Engineer: The target is a lipoate protein ligase C-terminal domain-containing protein from Streptococcus.

Target sequence: ITSYIKTEKSVIESIKIYGDFFGIGDVSDIEKLLVGTRNEYVDVLEKLKTIDTTHYFSRMTTEEVAKAIVA

Starting minibinder: NGHKLPPGNYLIIVKSSSMSSKKVERLAKVAAEAYKKAESPEEFLEIVIKYLEEEETKKILSKKQIEKFRNKIREVVEKREVGPVMVINLN

Folding the sequences together gives this model.
């Protein structure tokens, strides 16, 4: 089971985002939101849909942000 | 492009499924600071290596963790993936 869990359940334990595409929001909100989330597109996207990501990344859709994060 | 990094905005994400937030924060800071100073992907790697040798980094990260990150950055440079959006997955 351990190998199965490691393959299917990789969880974001820590994440740090740096950049200068940010809107008016503090990107640490995104970092905190994503800790504990599976590193999978569907899981990250579902978390990001609970907020307005354009306040943080003004030129990206929520889907584009999720794709970048799980890349 | 491959020889010269584009001017302007950037987004750097470092994440891990096992490293603590303090370690990931230090590595992300190293990458971000190196990216802002570098004029080419080769210089980016050189500056990353320089910052990884600082005492503050060595107090937080083991030699093995530093080597893993250095190798990951070298891979990014070799694949010509240094650019305004970089995502570094340490796991």
């Amino acid at each position: 089971i351990t190998s199965y869990i490691k393959t299917e359940k990789s969880v974001i334990e820590s994440i740090k985002i740096y950049g200068d595409f940010f809107g008016i929001g503090d990107v640490s909100d995104i970092e905190k939101l994503l800790v504990g989330t599976r590193n999978e597109y569907v899981d990250v996207l579902e978390k990001l849909k609970t907020i307005d990501t354009t306040h943080y990344f003004s030129r990206m859709t929520t889907e584009e942000v999720a794709k970048a994060i799980v890349a | 492009n491959g020889h010269k990094l584009p001017p302007g905005n950037y987004l750097i994400i470092v994440k891990s499924s096992s490293m603590s937030s303090k370690k990931v924060e230090r590595l992300a800071k190293v990458a971000a600071e190196a990216y802002k100073k570098a004029e080419s992907p080769e210089e980016f790697l050189e500056i990353v290596i320089k910052y990884l040798e600082e005492e503050e980094t060595k107090k937080i990260l083991s030699k093995k963790q530093i080597e893993k990150f250095r190798n990951k950055i070298r891979e990014v440079v070799e694949k010509r993936e240094v650019g305004p959006v970089m995502v570094i997955n340490l796991n």

Analyst: All structures and binding effects here are computed, not measured in a laboratory.

Engineer: Is complex formation favoured by changing the binder's serine 17 to valine?

Analyst: Disfavoured, the predictions say. Ser17, in a loop, only grazes the target's Ser10, Val11 and Glu13, yet with valine no reliable complex emerges. Such light contacts don't explain the loss.

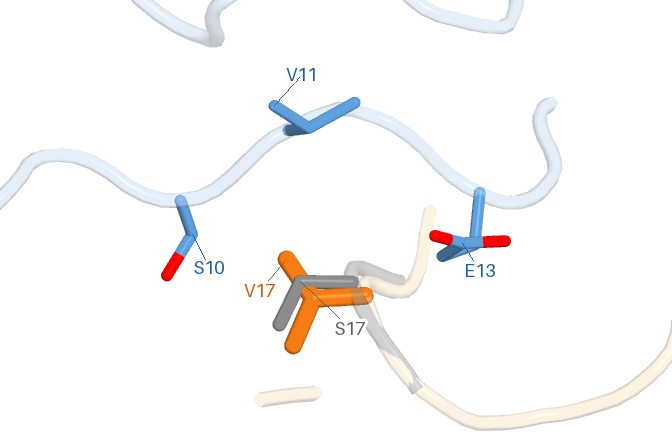
Serine 17 to valine near target Ser10, Val11 and Glu13, with the old side chain gray, the new orange and target residues blue. Each close-up shows one of several predicted models, with close polar atoms joined by dashes; the text follows the consensus of the predictions, so the two can differ.

Engineer: Does isoleucine 13 to glutamate improve binding?

Analyst: No, predicted binding is far worse. Ile13, on the binder's first strand, nestles against the target's Ile15, Ile17 and Ile69. Glutamate leaves the placement uncertain, probably because burying a charge among hydrophobic side chains is costly.

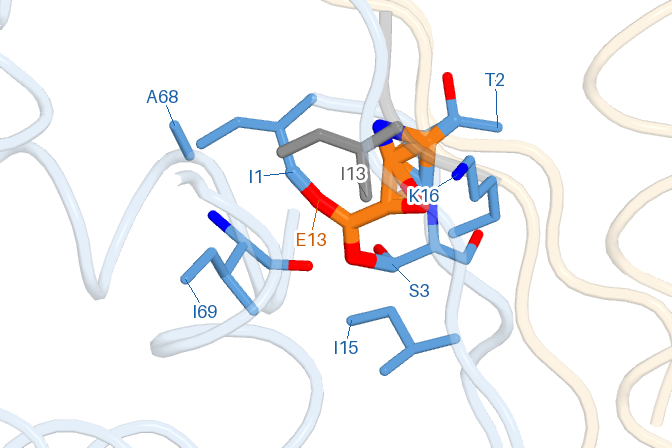
Isoleucine 13 to glutamate, with target Ile15, Lys16, Ala68 and Ile69.

Engineer: Does tyrosine 10 to asparagine make a better binder?

Analyst: No, a worse one in the model. Loop residue Tyr10 lies against the target's Tyr18, Gly19 and Asp20, hydrogen-bonding to Asp20 through its backbone. Asparagine gives no dependable arrangement, perhaps because it lacks the ring's broad surface.

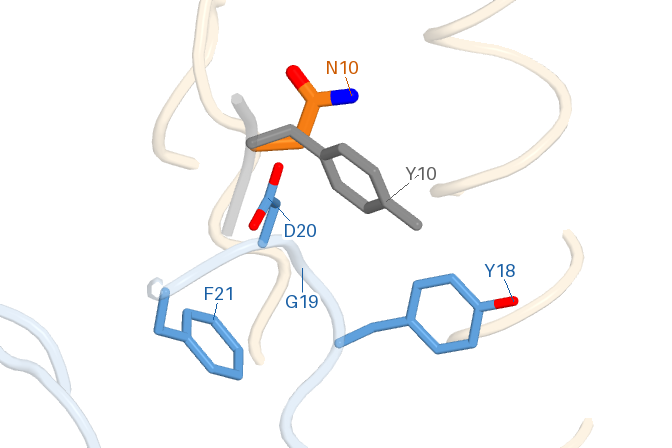
Tyrosine 10 to asparagine, with target Tyr18, Gly19, Asp20 and Phe21.

Engineer: Do isoleucine 12 to valine and serine 21 to methionine together improve binding, or are they a liability?

Analyst: Neither; they're predicted to be neutral. Valine keeps the strand's backbone hydrogen bond to the target's Tyr18. On the first helix, Met21 rests on the target's Ser14 and Ile15, where serine only brushed Ser14. Binder Asn9 also gains contact with target Phe22, and binder Glu25 a salt bridge with target Lys16, but the pair isn't kept.

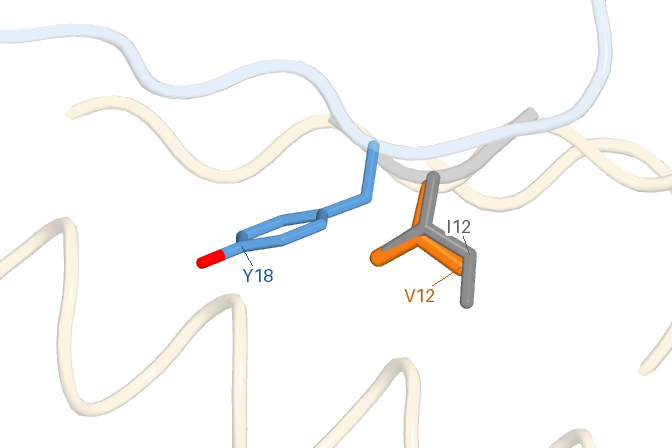
Isoleucine 12 to valine, with target Tyr18.

Engineer: Alanine 28 to isoleucine: good idea or bad idea?

Analyst: Bad idea; predicted binding drops. Ala28, on the first helix, sits against the target's Lys16 and Tyr18. Isoleucine docks unconvincingly, suggesting too little room for a branched side chain.

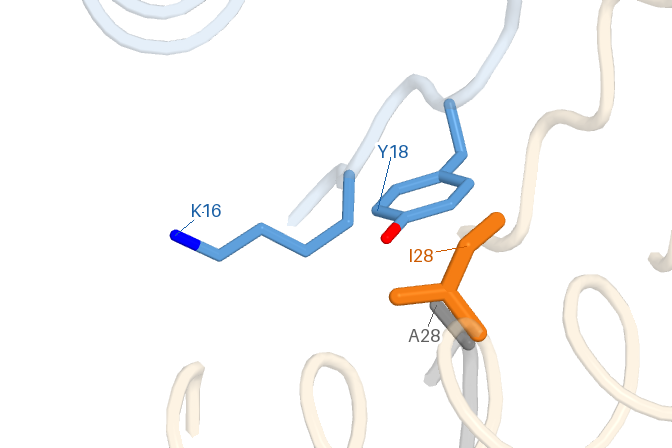
Alanine 28 to isoleucine, with target Lys16 and Tyr18.

Engineer: Is complex formation favoured by methionine 19 to phenylalanine?

Analyst: Neither favoured nor disfavoured, as modelled. This loop residue hydrogen-bonds to the target's Ser14 through its backbone, which phenylalanine does too. Methionine stays.

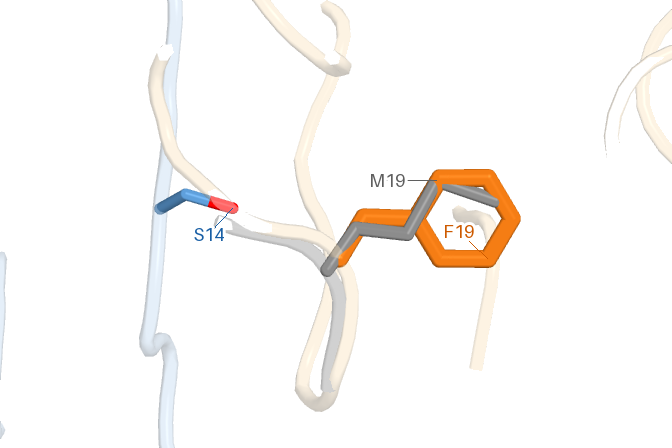
Methionine 19 to phenylalanine, with target Ser14.

Engineer: Does serine 17 to lysine improve binding?

Analyst: No, it's expected to make binding worse. Although lysine might pair with the target's Glu13, no trustworthy complex appears. Two very different replacements now fare badly, so serine's small size may suit this loop.

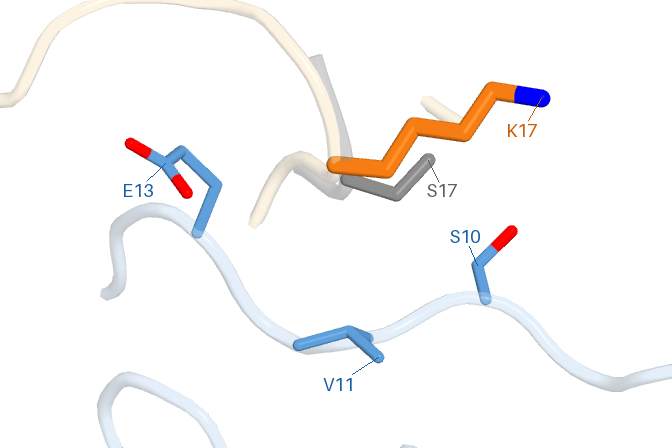
Serine 17 to lysine, with target Ser10, Val11 and Glu13.

Engineer: Does serine 18 to asparagine make a better binder?

Analyst: No, it's predicted to be no different. Either small polar residue just skims the target's Glu13 from the loop. Serine stays.

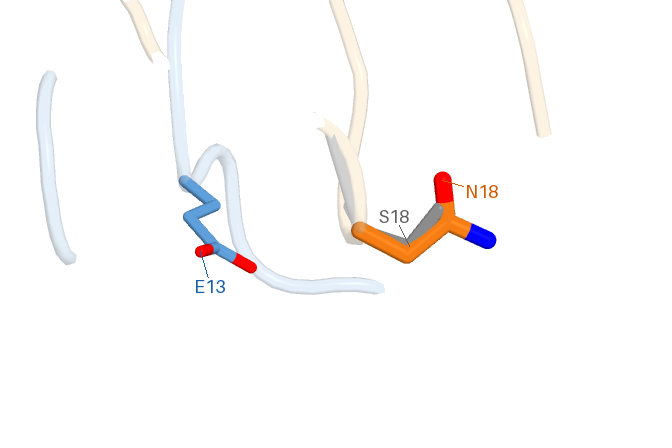
Serine 18 to asparagine, with target Glu13.

Engineer: Does valine 24 to glycine improve binding, or is it a liability?

Analyst: It's a predicted liability. Val24 presses from the first helix onto the target's Ser14 and Ile15. With glycine the binder finds no clear position, plausibly because that packing disappears and the helix loosens.

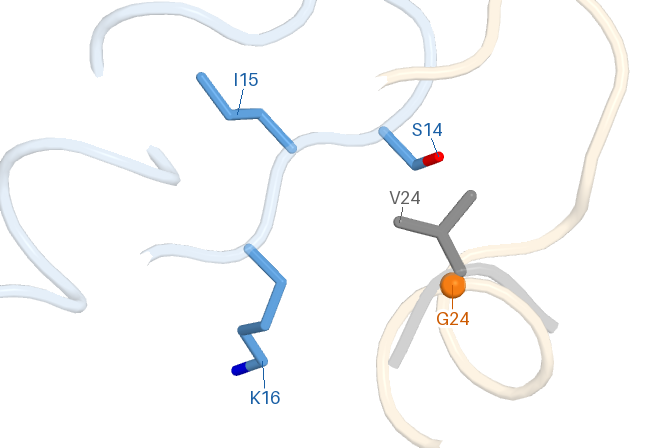
Valine 24 to glycine, with target Ser14, Ile15 and Lys16.

Engineer: Tyrosine 10 to histidine: good idea or bad idea?

Analyst: Bad idea; computed binding drops. As with asparagine, the fit along the target's Tyr18 to Asp20 becomes uncertain. A smaller, more polar ring apparently cannot replace tyrosine's.

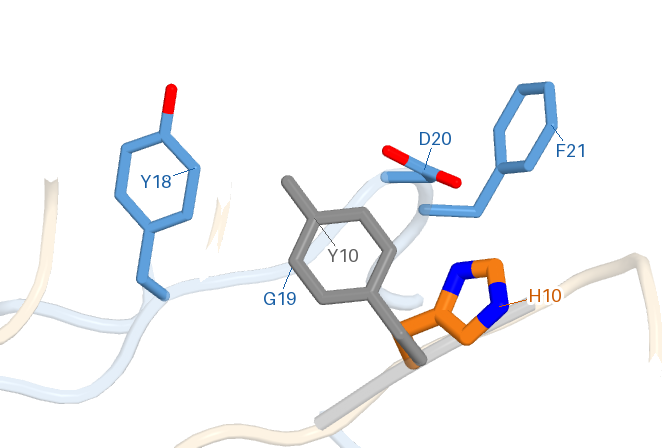
Tyrosine 10 to histidine, with target Tyr18, Gly19, Asp20 and Phe21.

Engineer: Is complex formation favoured by isoleucine 12 to lysine with serine 18 to alanine?

Analyst: Disfavoured, by prediction. The originals supply a backbone bond to the target's Tyr18 and a faint touch on its Glu13; the variant has no credible docking. Lysine may suit the strand less than branched isoleucine or valine, but this step can't separate the two substitutions.

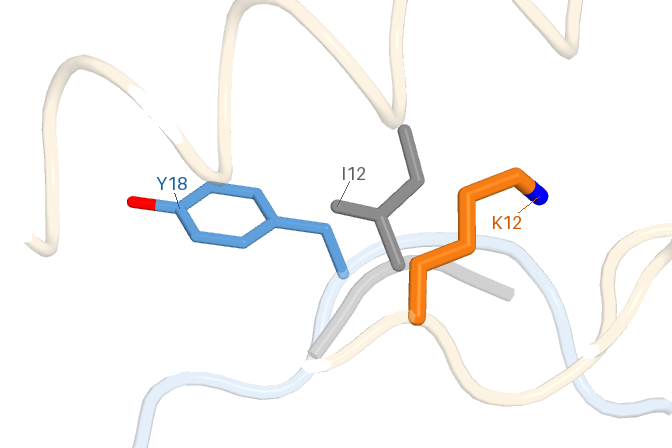
Isoleucine 12 to lysine, with target Tyr18.

Engineer: Does asparagine 9 to glycine improve binding?

Analyst: No, it's roughly neutral in the model. Loop residue Asn9 leans on the target's Asp20, while glycine only grazes Asp20 and Phe22. That packing seems dispensable, though asparagine stays.

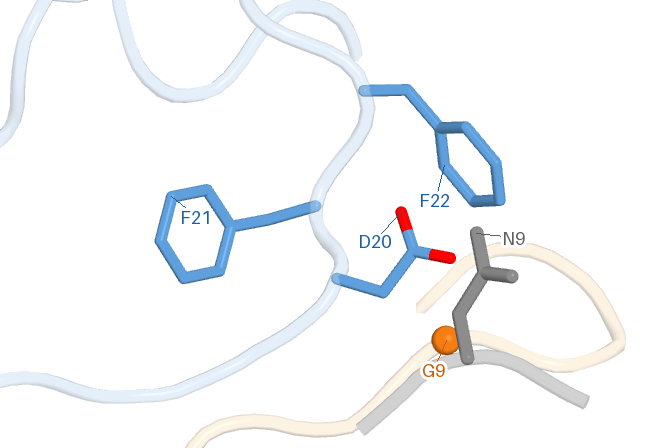
Asparagine 9 to glycine, with target Asp20, Phe21 and Phe22.

Engineer: Does valine 87 to threonine make a better binder?

Analyst: Yes, a far better one by prediction, and it becomes the working design. Val87, on the second strand, hardly reaches the target's Ala68, Ile69 and Ala71. Threonine hydrogen-bonds to the backbone of Ala68 and sits against Ala71. It has valine's shape with a hydroxyl replacing a methyl, which probably suits the exposed backbone at this target helix's end. Binder Ile13 also gains contact with target Ala68, and binder Asn9 with target Phe22.

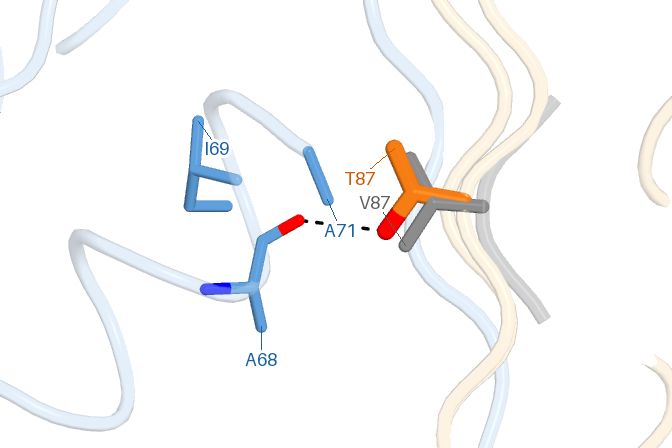
Valine 87 to threonine, with target Ala68, Ile69 and Ala71.

Engineer: Does asparagine 89 to serine improve binding, or is it a liability?

Analyst: It improves predicted binding and joins the working design. Asn89, also on the second strand, brushes the target's Asn39, whereas serine makes no lasting target contact. The contacts don't explain the gain.

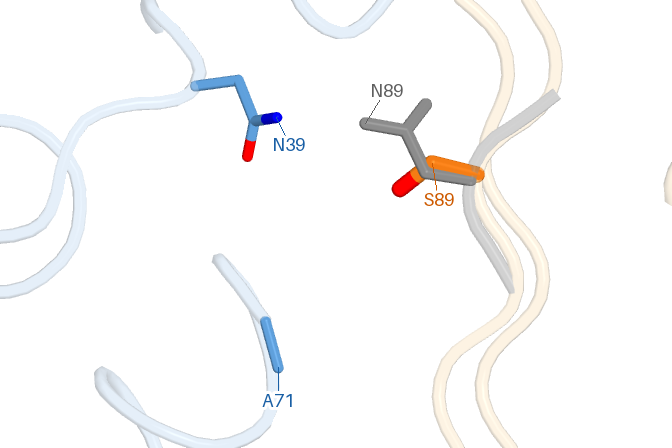
Asparagine 89 to serine, with target Asn39 and Ala71.

Engineer: Tyrosine 10 to leucine with leucine 11 to glutamine: good idea or bad idea?

Analyst: Bad idea; modelled binding drops. In the working design, Tyr10 lies on the target's Gly19 and Asp20, and strand residue Leu11 on its Phe21, Phe57 and Met60. Now Leu10 takes over Phe57 and Met60, while Gln11 meets Gly19 and bonds backbone to backbone with Tyr18. Binder Gly8 pairs with target Asp20, and binder Asn9 leaves target Phe22 for Phe57 and Ser58. The strand seems to slip, perhaps to keep a leucine on the hydrophobic patch, though neither substitution is isolated.

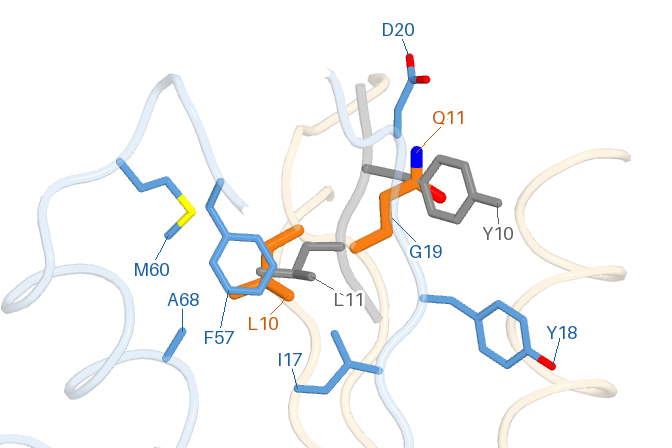
Tyrosine 10 to leucine and leucine 11 to glutamine, with the old binder laid onto the new pose near target Tyr18, Gly19, Asp20, Phe57 and Met60.

Engineer: Is complex formation favoured by leucine 5 to asparagine with glutamate 25 to aspartate?

Analyst: Favoured, according to the predictions, and both enter the working design. Loop position 5 has no persistent target contact either way. On the first helix, Glu25 rests on the target's Lys16; the shorter Asp25 keeps that contact, adding a salt bridge to Lys16 and a hydrogen bond to target Tyr18. Binder Asn9 loses a hydrogen bond to the target's Asp20 backbone. Aspartate's new bonds could explain the gain, but position 5 may contribute.

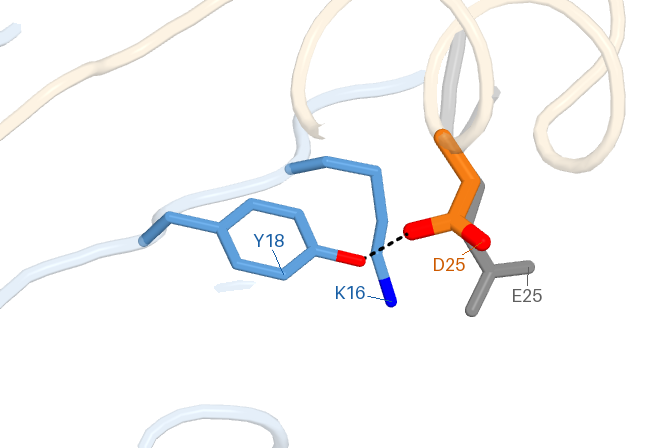
Glutamate 25 to aspartate, with target Lys16 and Tyr18.

Engineer: Does valine 14 to tryptophan improve binding?

Analyst: No, it makes predicted binding far worse. Val14, on the first strand, pairs its backbone with that of the target's Lys16. Tryptophan yields no well-defined complex; its bulk probably disrupts the pairing or the binder's own packing.

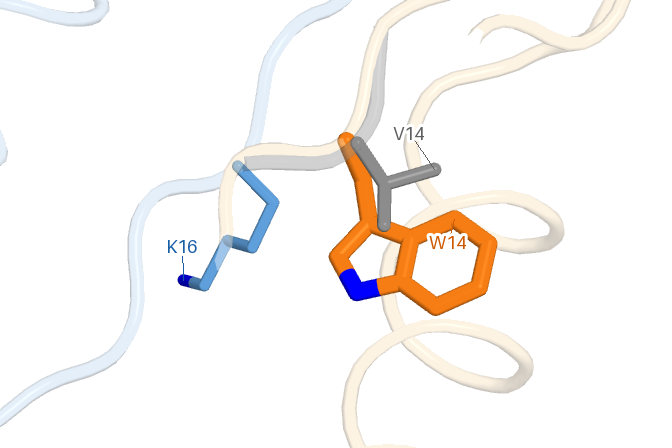
Valine 14 to tryptophan, with target Lys16.

Engineer: Which design is best overall?

Analyst: The one carrying leucine 5 to asparagine, glutamate 25 to aspartate, valine 87 to threonine and asparagine 89 to serine. It is predicted to bind far better than the start, with a confidently modelled interface.

Final sequence: NGHKNPPGNYLIIVKSSSMSSKKVDRLAKVAAEAYKKAESPEEFLEIVIKYLEEEETKKILSKKQIEKFRNKIREVVEKREVGPVMTISLN

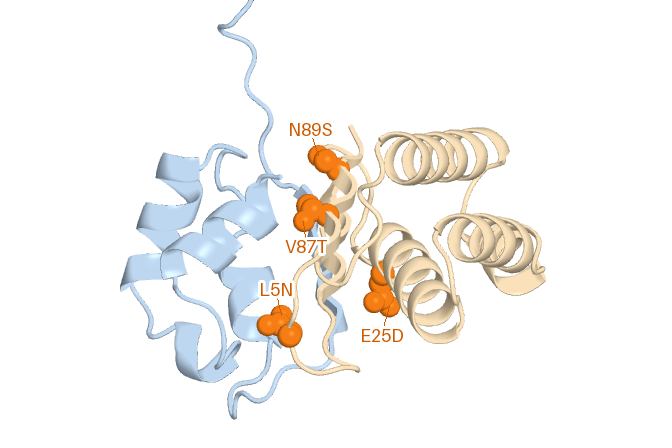
The final complex, with the target pale blue, the binder pale orange and side chains that differ from the start as orange spheres.

Engineer: What does this target want from a binder?

Analyst: The predictions favour a strand that pairs with the target's own, through the backbones of binder Tyr10, Ile12, Val14 and Ser16. They favour tyrosine at 10, compact branched residues at 12 and 14, and hydrophobic side chains at 11 and 13: Leu11 for the target's Phe21, Phe57 and Met60, and Ile13 for its Ile15, Ile17 and Ile69. Binder Lys15, never varied, hydrogen-bonds to the target's Asn39 and the backbone of its Ile69 and Val70.

On the binder's first helix, they favour valine at 24, a small residue at 28 and probably aspartate at 25, facing the target's Lys16 and Tyr18. On the second strand, the clearest gain is threonine at 87, bonding to the target's Ala68 backbone, and serine is preferred to asparagine at 89.

Binder positions 9, 18 and 19 tolerate the single substitutions tried. The predictions argue against a negative charge at 13, bulk at 14 or 28, glycine at 24, and replacing Tyr10 or Ser17.